User: The target is an HPt domain-containing protein from Paracoccaceae.

Target sequence: MIDWQRVRDLRQEIGAEVFDQVVPLFLTEADEAVARLRVARTAPELRDALHALKGNALNLGFTDLARQCQTLETRAEAGETDLPLAEIYVTLHRSRALFLVNLPDLSD

Starting binder: SPPLFIDVSGLSPEERRRQFRRLRGHIRRLESVIRAKERELAAAGEDSEEAERIRFRISYFLRIIRKLRAQMQ

Predicted starting complex, target first:
Amino acid sequence: MIDWQRVRDLRQEIGAEVFDQVVPLFLTEADEAVARLRVARTAPELRDALHALKGNALNLGFTDLARQCQTLETRAEAGETDLPLAEIYVTLHRSRALFLVNLPDLSD
Amino acid sequence: SPPLFIDVSGLSPEERRRQFRRLRGHIRRLESVIRAKERELAAAGEDSEEAERIRFRISYFLRIIRKLRAQMQ
């Protein structure tokens, strides 16, 4: 679900102080990408919104979400517009909850 | 921890200088990490999944730097 080693590596790279304050920004950017996705109508719009959400997922270590975004992005690149987006929303919701519940433990 | 994203308009000149020094420190750290990531990117396969992850990470840090710099305008 979440690649915690990648999250710990990020925290070590940028320092705990910066990490603690940019995590809300990463989550806000994921919300913005979902908002774009909800209103996207054309295949390019879907592709671009899924690409952005994939980037947020990769940065937060949300590996299941990143894989789902990649699969649907590829389908949008092929011109599909009738995509099963509900799974994206469910996976983001669950990943966020799991991430936030376990985030304090990251500091030990 | 002090917030990274602050309203500086109400701060005294001394408080503003202190906050700007702190923000510049964070920017320098992020720039150093970006340079390390750029070296990792050069070593990665051009179209690899690793390269894609590195590009997304660099993009995030650049956006954070842009937001921090905007506060010091």

Advisor: All structures and outcomes here are computed predictions, so real binding may differ.

User: Categorise the binder substitution S1->N: affinity-enhancing, affinity-reducing or affinity-neutral.

Advisor: Affinity-neutral, by prediction. At the tip of the binder's opening loop, serine and asparagine both rest against the target's E17, so one small polar side chain seems to serve as well as the other. The starting design remains the current lead.

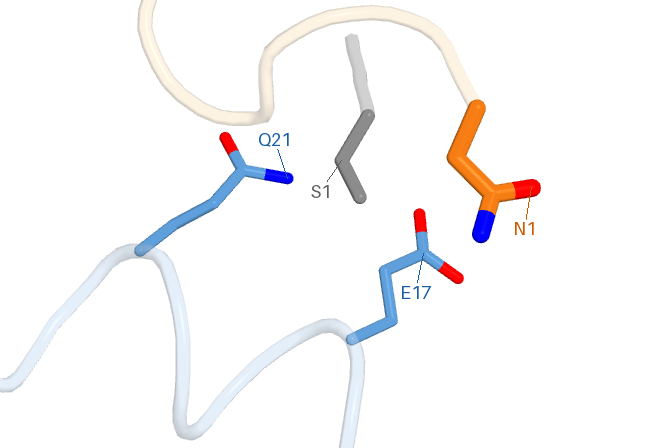
S1->N beside target E17 and Q21, with the old side chain gray, the new one orange and target residues blue. These views use one predicted model apiece and draw its polar contacts as dashes; only those that persist from model to model count as bonds in the text.

User: Is R29->H an upgrade over the current lead?

Advisor: Yes, it's a predicted upgrade. In the binder's first helix, arginine hydrogen-bonds to the backbone of target E13 and I14 and leans on I14. Histidine keeps only the bond to E13, while binder Y60 gains contact with target L10. The shorter side chain may let the helices settle differently, though the contacts don't clearly explain the gain. R29->H is carried forward.

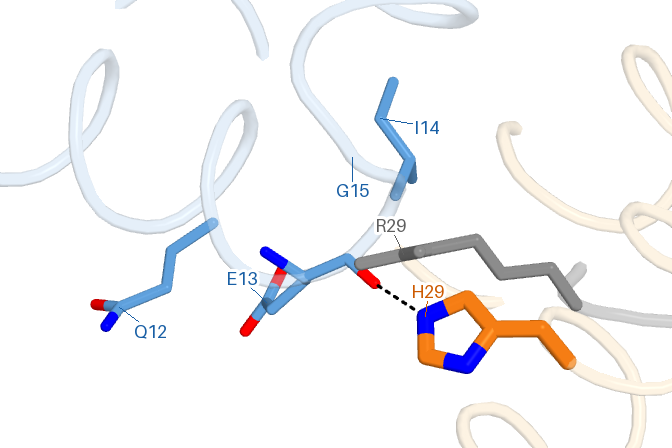
R29->H with target Q12, E13, I14 and G15.

User: Compare the R53->Y candidate with the current lead: which binds more tightly?

Advisor: Neither; their predicted binding is equivalent. R53, in the binder's second helix, puts a positive charge near the target's R6. Tyrosine removes that charge and lies against target R6 and L58, but binder Y60 loses target L10, which may offset any relief. The current lead is unchanged.

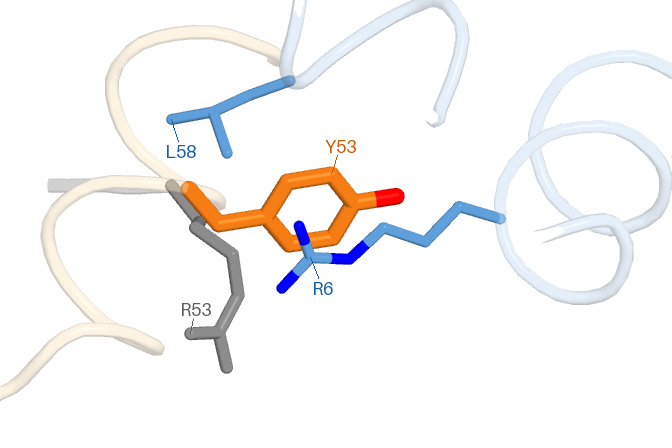
R53->Y beside target R6 and L58.

User: Following F5->R, F56->M, I64->V and K67->M together, how does the binder compare with the current lead?

Advisor: It is predicted to bind far worse. Binder F5 covers target Q21, V22 and L25, whereas arginine only grazes Q21. In the second helix, F56 spans target H51, K54, G55 and L58 and bonds through its backbone to N59; methionine retains just G55. V64 trades target I14 and F26 for L25, and M67 adds target Q21. Losing the aromatic rings plausibly hurts, but their effects aren't isolated. The candidate is dropped.

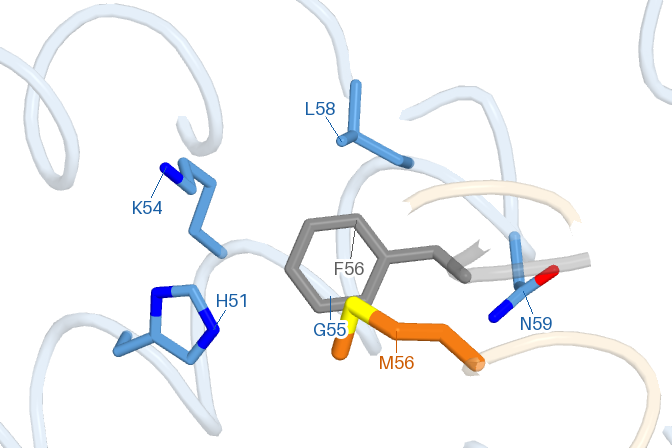
F56->M among target H51, K54, G55, L58 and N59.

User: Does L4->V strengthen or weaken the complex?

Advisor: It weakens the modelled complex. Leucine in the binder's loop nestles against target E17, V18 and Q21, with a backbone hydrogen bond to Q21. Valine loses V18 and that bond, and binder H26 stops bonding to target E17. Though still hydrophobic, valine is probably too short for this spot, so L4 stays.

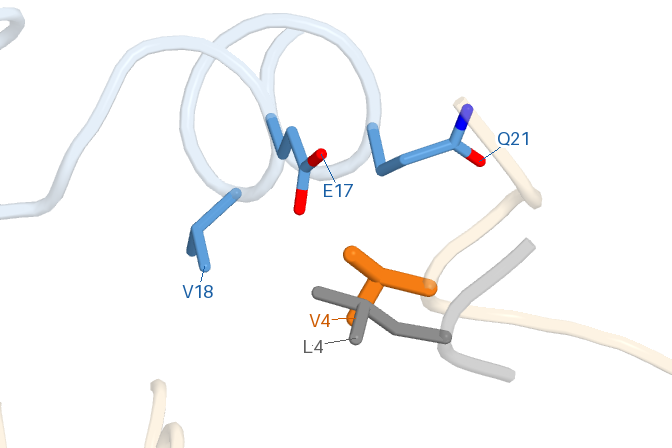
L4->V beside target E17, V18 and Q21.

User: I'm worried R57->Q might wreck binding. Should I be?

Advisor: Yes, binding is predicted to worsen. From the second helix, R57 lies along target L10, forms a salt bridge with E13 and hydrogen-bonds to N59. Glutamine, shorter and neutral, merely brushes L10 and N59. Arginine's reach and charge apparently outweigh its closeness to the target's positive R6, and it is retained.

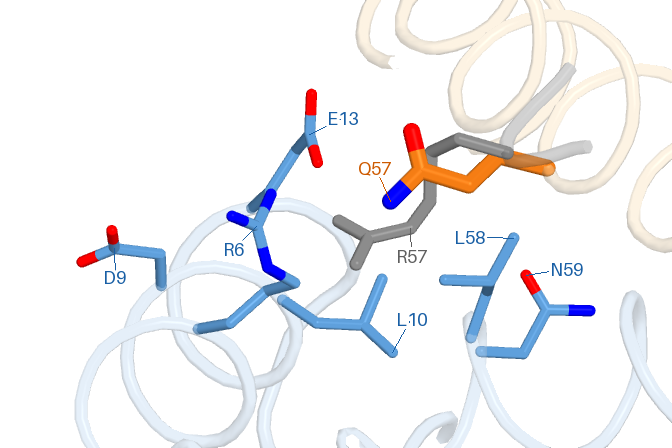
R57->Q with target residues including R6, L10, E13 and N59.

User: How would you categorise the combined effect of R22->K, E52->R, R53->H and R57->M on affinity?

Advisor: Strongly affinity-reducing, in the prediction. Binder K22 preserves the salt bridge to target E17, but reversing the charge at binder position 52 removes the bridge to target K54. H53 hardly reaches target R6, and M57 cannot make arginine's polar links to target E13 and N59. Binder F56 also slips off target H51 and K54. The lost charge pairs are likely contributors, though no single substitution can be blamed. None is kept.

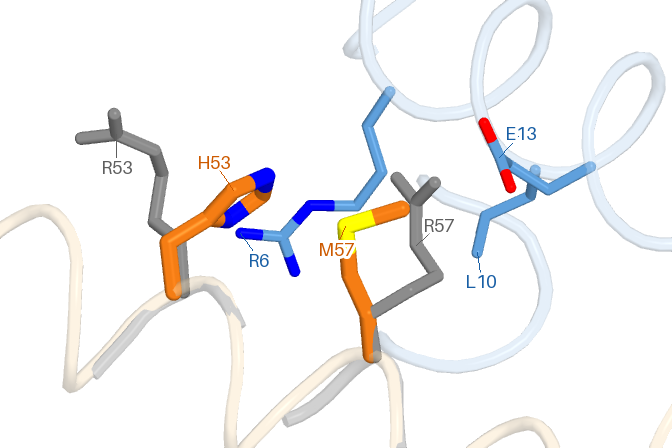
R57->M and R53->H near target R6, L10 and E13, with the old binder laid onto the new pose.

User: Is a candidate with L4->V, L30->V, K37->R and F56->W an upgrade?

Advisor: No, it's a large predicted downgrade. V4 has no stable hold on the target, and V30, in the first helix, gives up leucine's contact with target I14. R37 still pairs with target E13, and W56 hydrogen-bonds to target H51 but loses G55 and N59. The whole binder shifts, parting its R22 and H26 from target E17. L4->V is unfavourable alone, but the others' shares are unclear. The current lead stands.

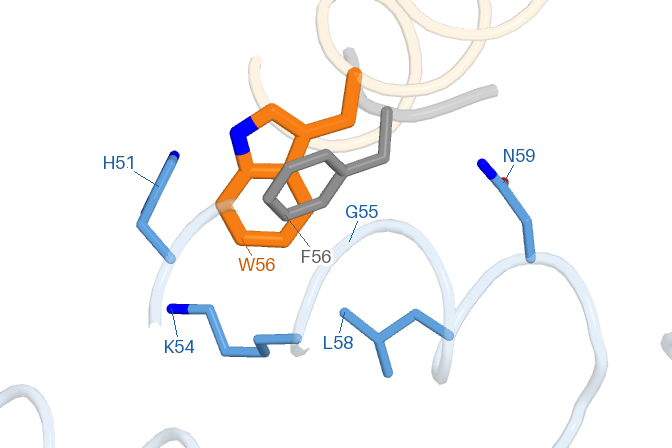
F56->W among target H51, K54, G55, L58 and N59.

User: Which binds more tightly, the current lead or a candidate with only I64->V?

Advisor: Neither; they are expected to bind alike. Isoleucine in the second helix touches target I14, V22 and F26. The smaller valine reaches only V22, while binder F61 picks up target L10. This trimming seems tolerated, so by itself it is unlikely to explain the earlier combination's poor showing. I64 stays.

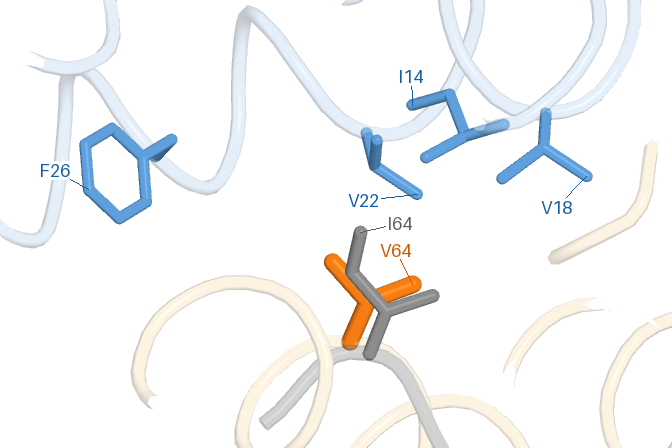
I64->V facing target I14, V18, V22 and F26.

User: After Y60->M, how does binding compare with the current lead?

Advisor: It is predicted to be better. From the middle of the second helix, methionine meets the same target residues as tyrosine, L10, F26 and N59, and neighbouring binder F61 gains contact with L10. A flexible, nonpolar chain may fit this largely hydrophobic patch more comfortably than a rigid ring bearing a hydroxyl. Y60->M joins R29->H in the current lead.

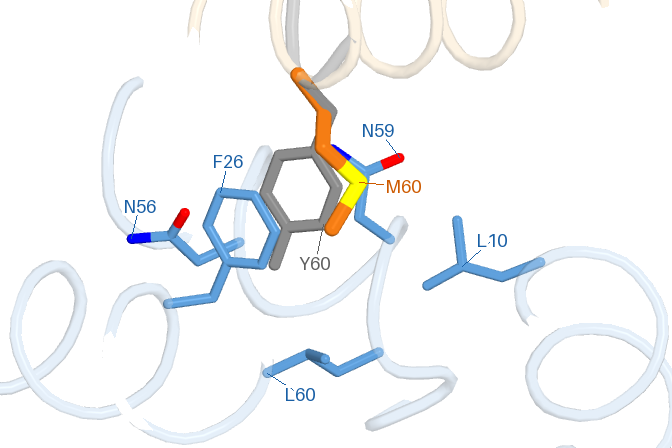
Y60->M with target residues including L10, F26 and N59.

User: Do P3->N, E52->W, R53->Y and F56->S together strengthen or weaken the complex?

Advisor: They are predicted to weaken it greatly. Binder position 3 only skims target Q21 either way. W52 exchanges the salt bridge with target K54 for contact with Q70, and Y53 keeps target R6 but loses L58. S56 hydrogen-bonds to target N59 and the G55 backbone, yet leaves H51 and K54 uncovered. Binder R57 also loses its bridge to target E13. The new contacts apparently can't repay these losses, and the candidate is dropped.

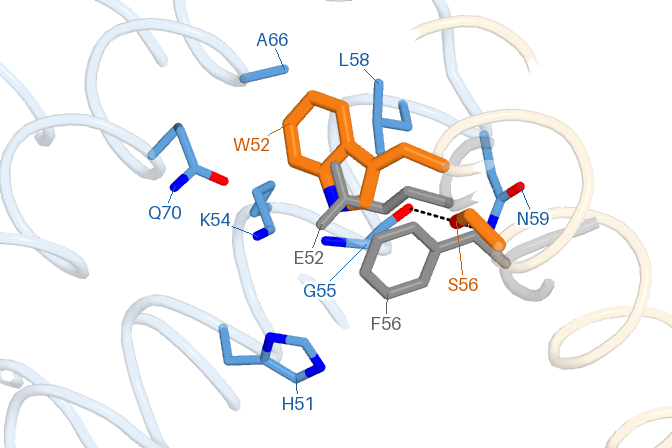
F56->S and E52->W with target residues including H51, K54, G55, N59 and Q70.

User: Should I worry that L4->D might spoil binding?

Advisor: Yes, binding is expected to decline. Aspartate holds none of leucine's contacts with target E17, V18 and Q21. A negative charge probably suits neither the hydrophobic V18 nor the acidic E17. As with valine, the result suggests that leucine's length and nonpolar shape help anchor the loop, so L4 stays.

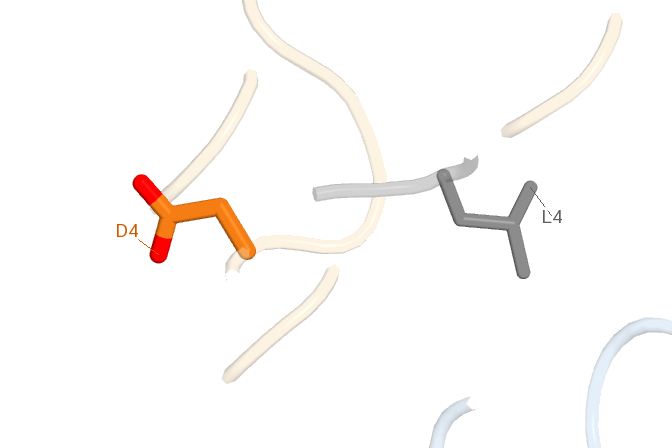
L4->D with the old binder laid onto the new pose and no target residue close enough to draw.

User: Categorise L4->Y, E52->L, F56->D and I64->L as a set: enhancing, reducing or neutral?

Advisor: Reducing, for computed affinity. Y4 leaves leucine's site for target P24, while L52 and D56 make no lasting target contact, forfeiting the K54 salt bridge and the aromatic packing. L64 keeps target V22 and F26 and adds L25. The binder also shifts, and its R22 and H26 lose their polar links to target E17. With so much moving, the cause can't be pinned down. The set is discarded.

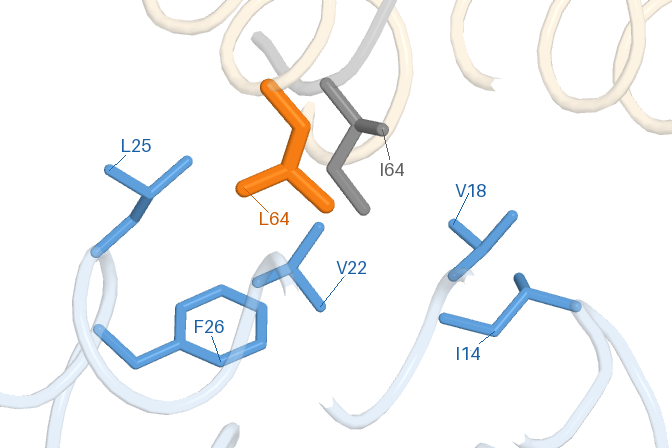
I64->L facing target I14, V18, V22, L25 and F26.

User: Is R22->K on its own an upgrade?

Advisor: No, the prediction makes it a sideways move. From the first helix, lysine forms the same salt bridge with target E17 as arginine, suggesting that either positive side chain will do. The current lead keeps R22.

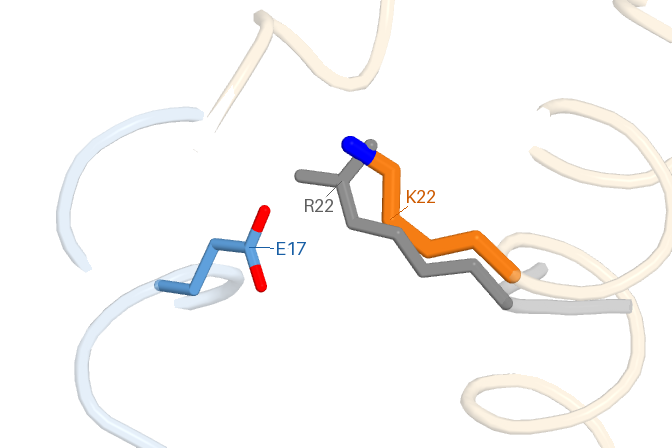
R22->K beside target E17.

User: Between the R63->M candidate and the current lead, which holds the target more tightly?

Advisor: Neither, as modelled. R63 in the second helix forms a salt bridge with target E29, whereas methionine settles against target F26. The hydrophobic contact may roughly compensate for the lost charge pair. The substitution isn't carried forward.

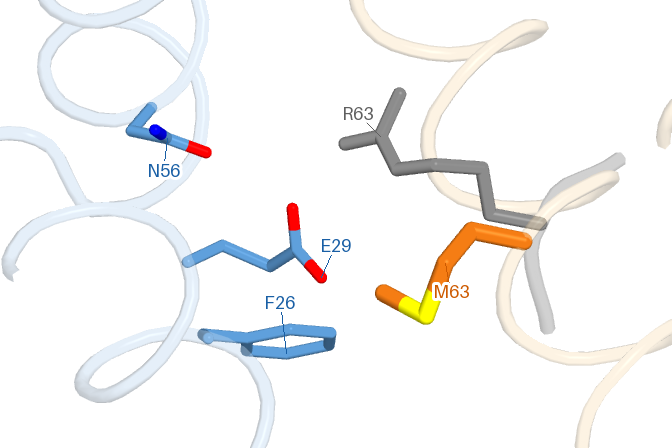
R63->M near target F26, E29 and N56.

User: Following M60->E, how does the binder compare with the current lead?

Advisor: Its predicted binding is far worse. Glutamate hydrogen-bonds to target N59 but abandons methionine's contacts with L10 and F26. Farther away, binder F5 loses target Q21 and V22. Placing a charge against a hydrophobic patch is generally costly, which likely explains why this position accepts tyrosine and methionine more readily. M60 stays.

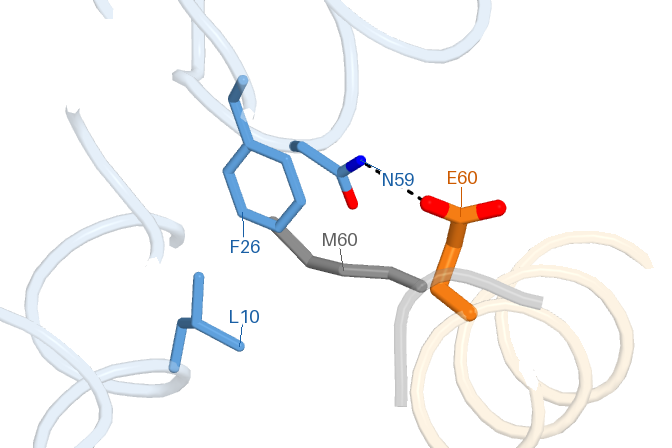
M60->E beside target L10, F26 and N59.

User: Does E52->P strengthen or weaken the complex?

Advisor: It sharply weakens the predicted complex. The salt bridge to target K54 disappears, binder R53 loses target L58, and binder F56 loses target H51 and K54. Proline lacks the backbone NH used in helical hydrogen bonding, so it may distort the second helix as well as removing the charge. E52 is retained.

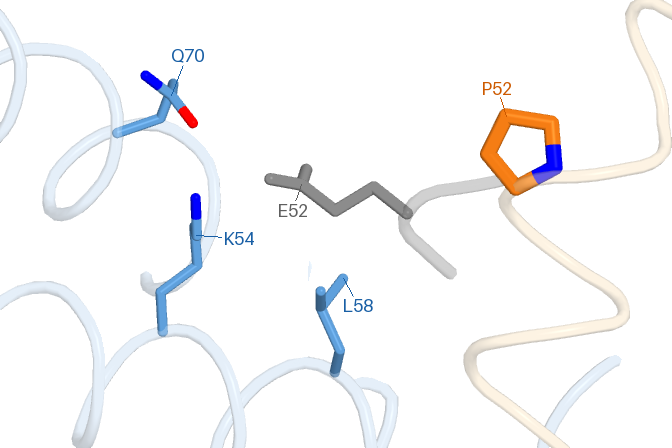
E52->P near target K54, L58 and Q70.

User: I'm worried I6->A, R53->A, F61->Y and R63->K together might wreck binding. Should I be?

Advisor: No, they are predicted to enhance it. Binder loop position 6 has no stable target contact before or after. A53 removes the positive charge near target R6, along with most of arginine's packing. Y61 preserves the ring's contacts with target L10 and I14 and adds a hydrogen bond to E13. K63 maintains the salt bridge to target E29 and also touches F26. The new bond and reduced repulsion may both help, but neither is isolated. This candidate becomes the current lead.

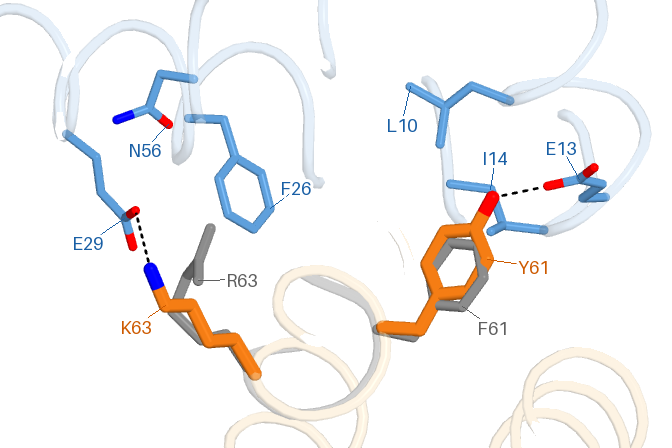
F61->Y and R63->K with target residues including L10, E13, I14, F26 and E29.

User: Which design comes out best overall?

Advisor: That latest candidate, carrying I6->A, R29->H, R53->A, Y60->M, F61->Y and R63->K. It is predicted to bind far better than the start, with a confidently modelled interface.

Final binder: SPPLFADVSGLSPEERRRQFRRLRGHIRHLESVIRAKERELAAAGEDSEEAEAIRFRISMYLKIIRKLRAQMQ

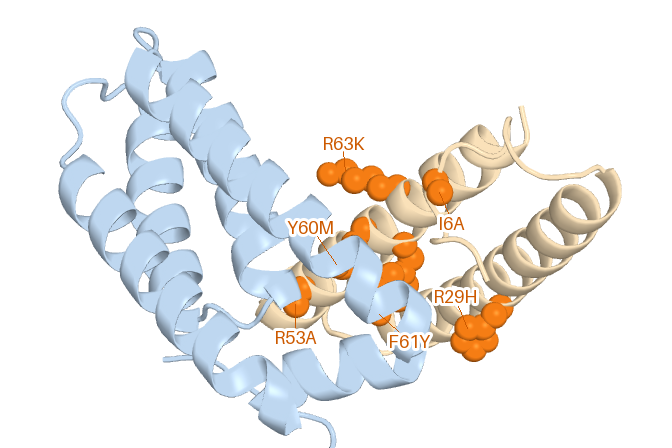
The final complex, with the target pale blue, the binder pale orange and side chains that differ from the start as orange spheres.

User: What does this target want from a binder?

Advisor: The predictions favor a hydrophobic centre edged with complementary charges. The target's L10, I14, V22 and F26 are covered by the binder's flexible M60, aromatic Y61 and aliphatic I64, where valine also serves. To one side, binder L4 and F5 hold the loop against target V18, Q21 and L25. To the other, binder F56 spreads over target H51, K54, G55 and L58. The case for F5, F56 and Y61 rests on contacts and combined substitutions only.

Around that centre, they favor histidine at binder position 29 against the target's E13 backbone, arginine at 57 reaching target L10 and N59, and glutamate at 52 opposite target K54. Positive side chains at binder 22, 37 and 63 pair with target E17, E13 and E29 respectively, although 63 also accepts methionine. Binder positions 1 and 53 look tolerant.

The predictions argue against acidic residues at binder positions 4 and 60, shortening L4, neutralising R57 and putting proline at 52. A new hydrogen bond appears to be a poor trade when it costs hydrophobic packing.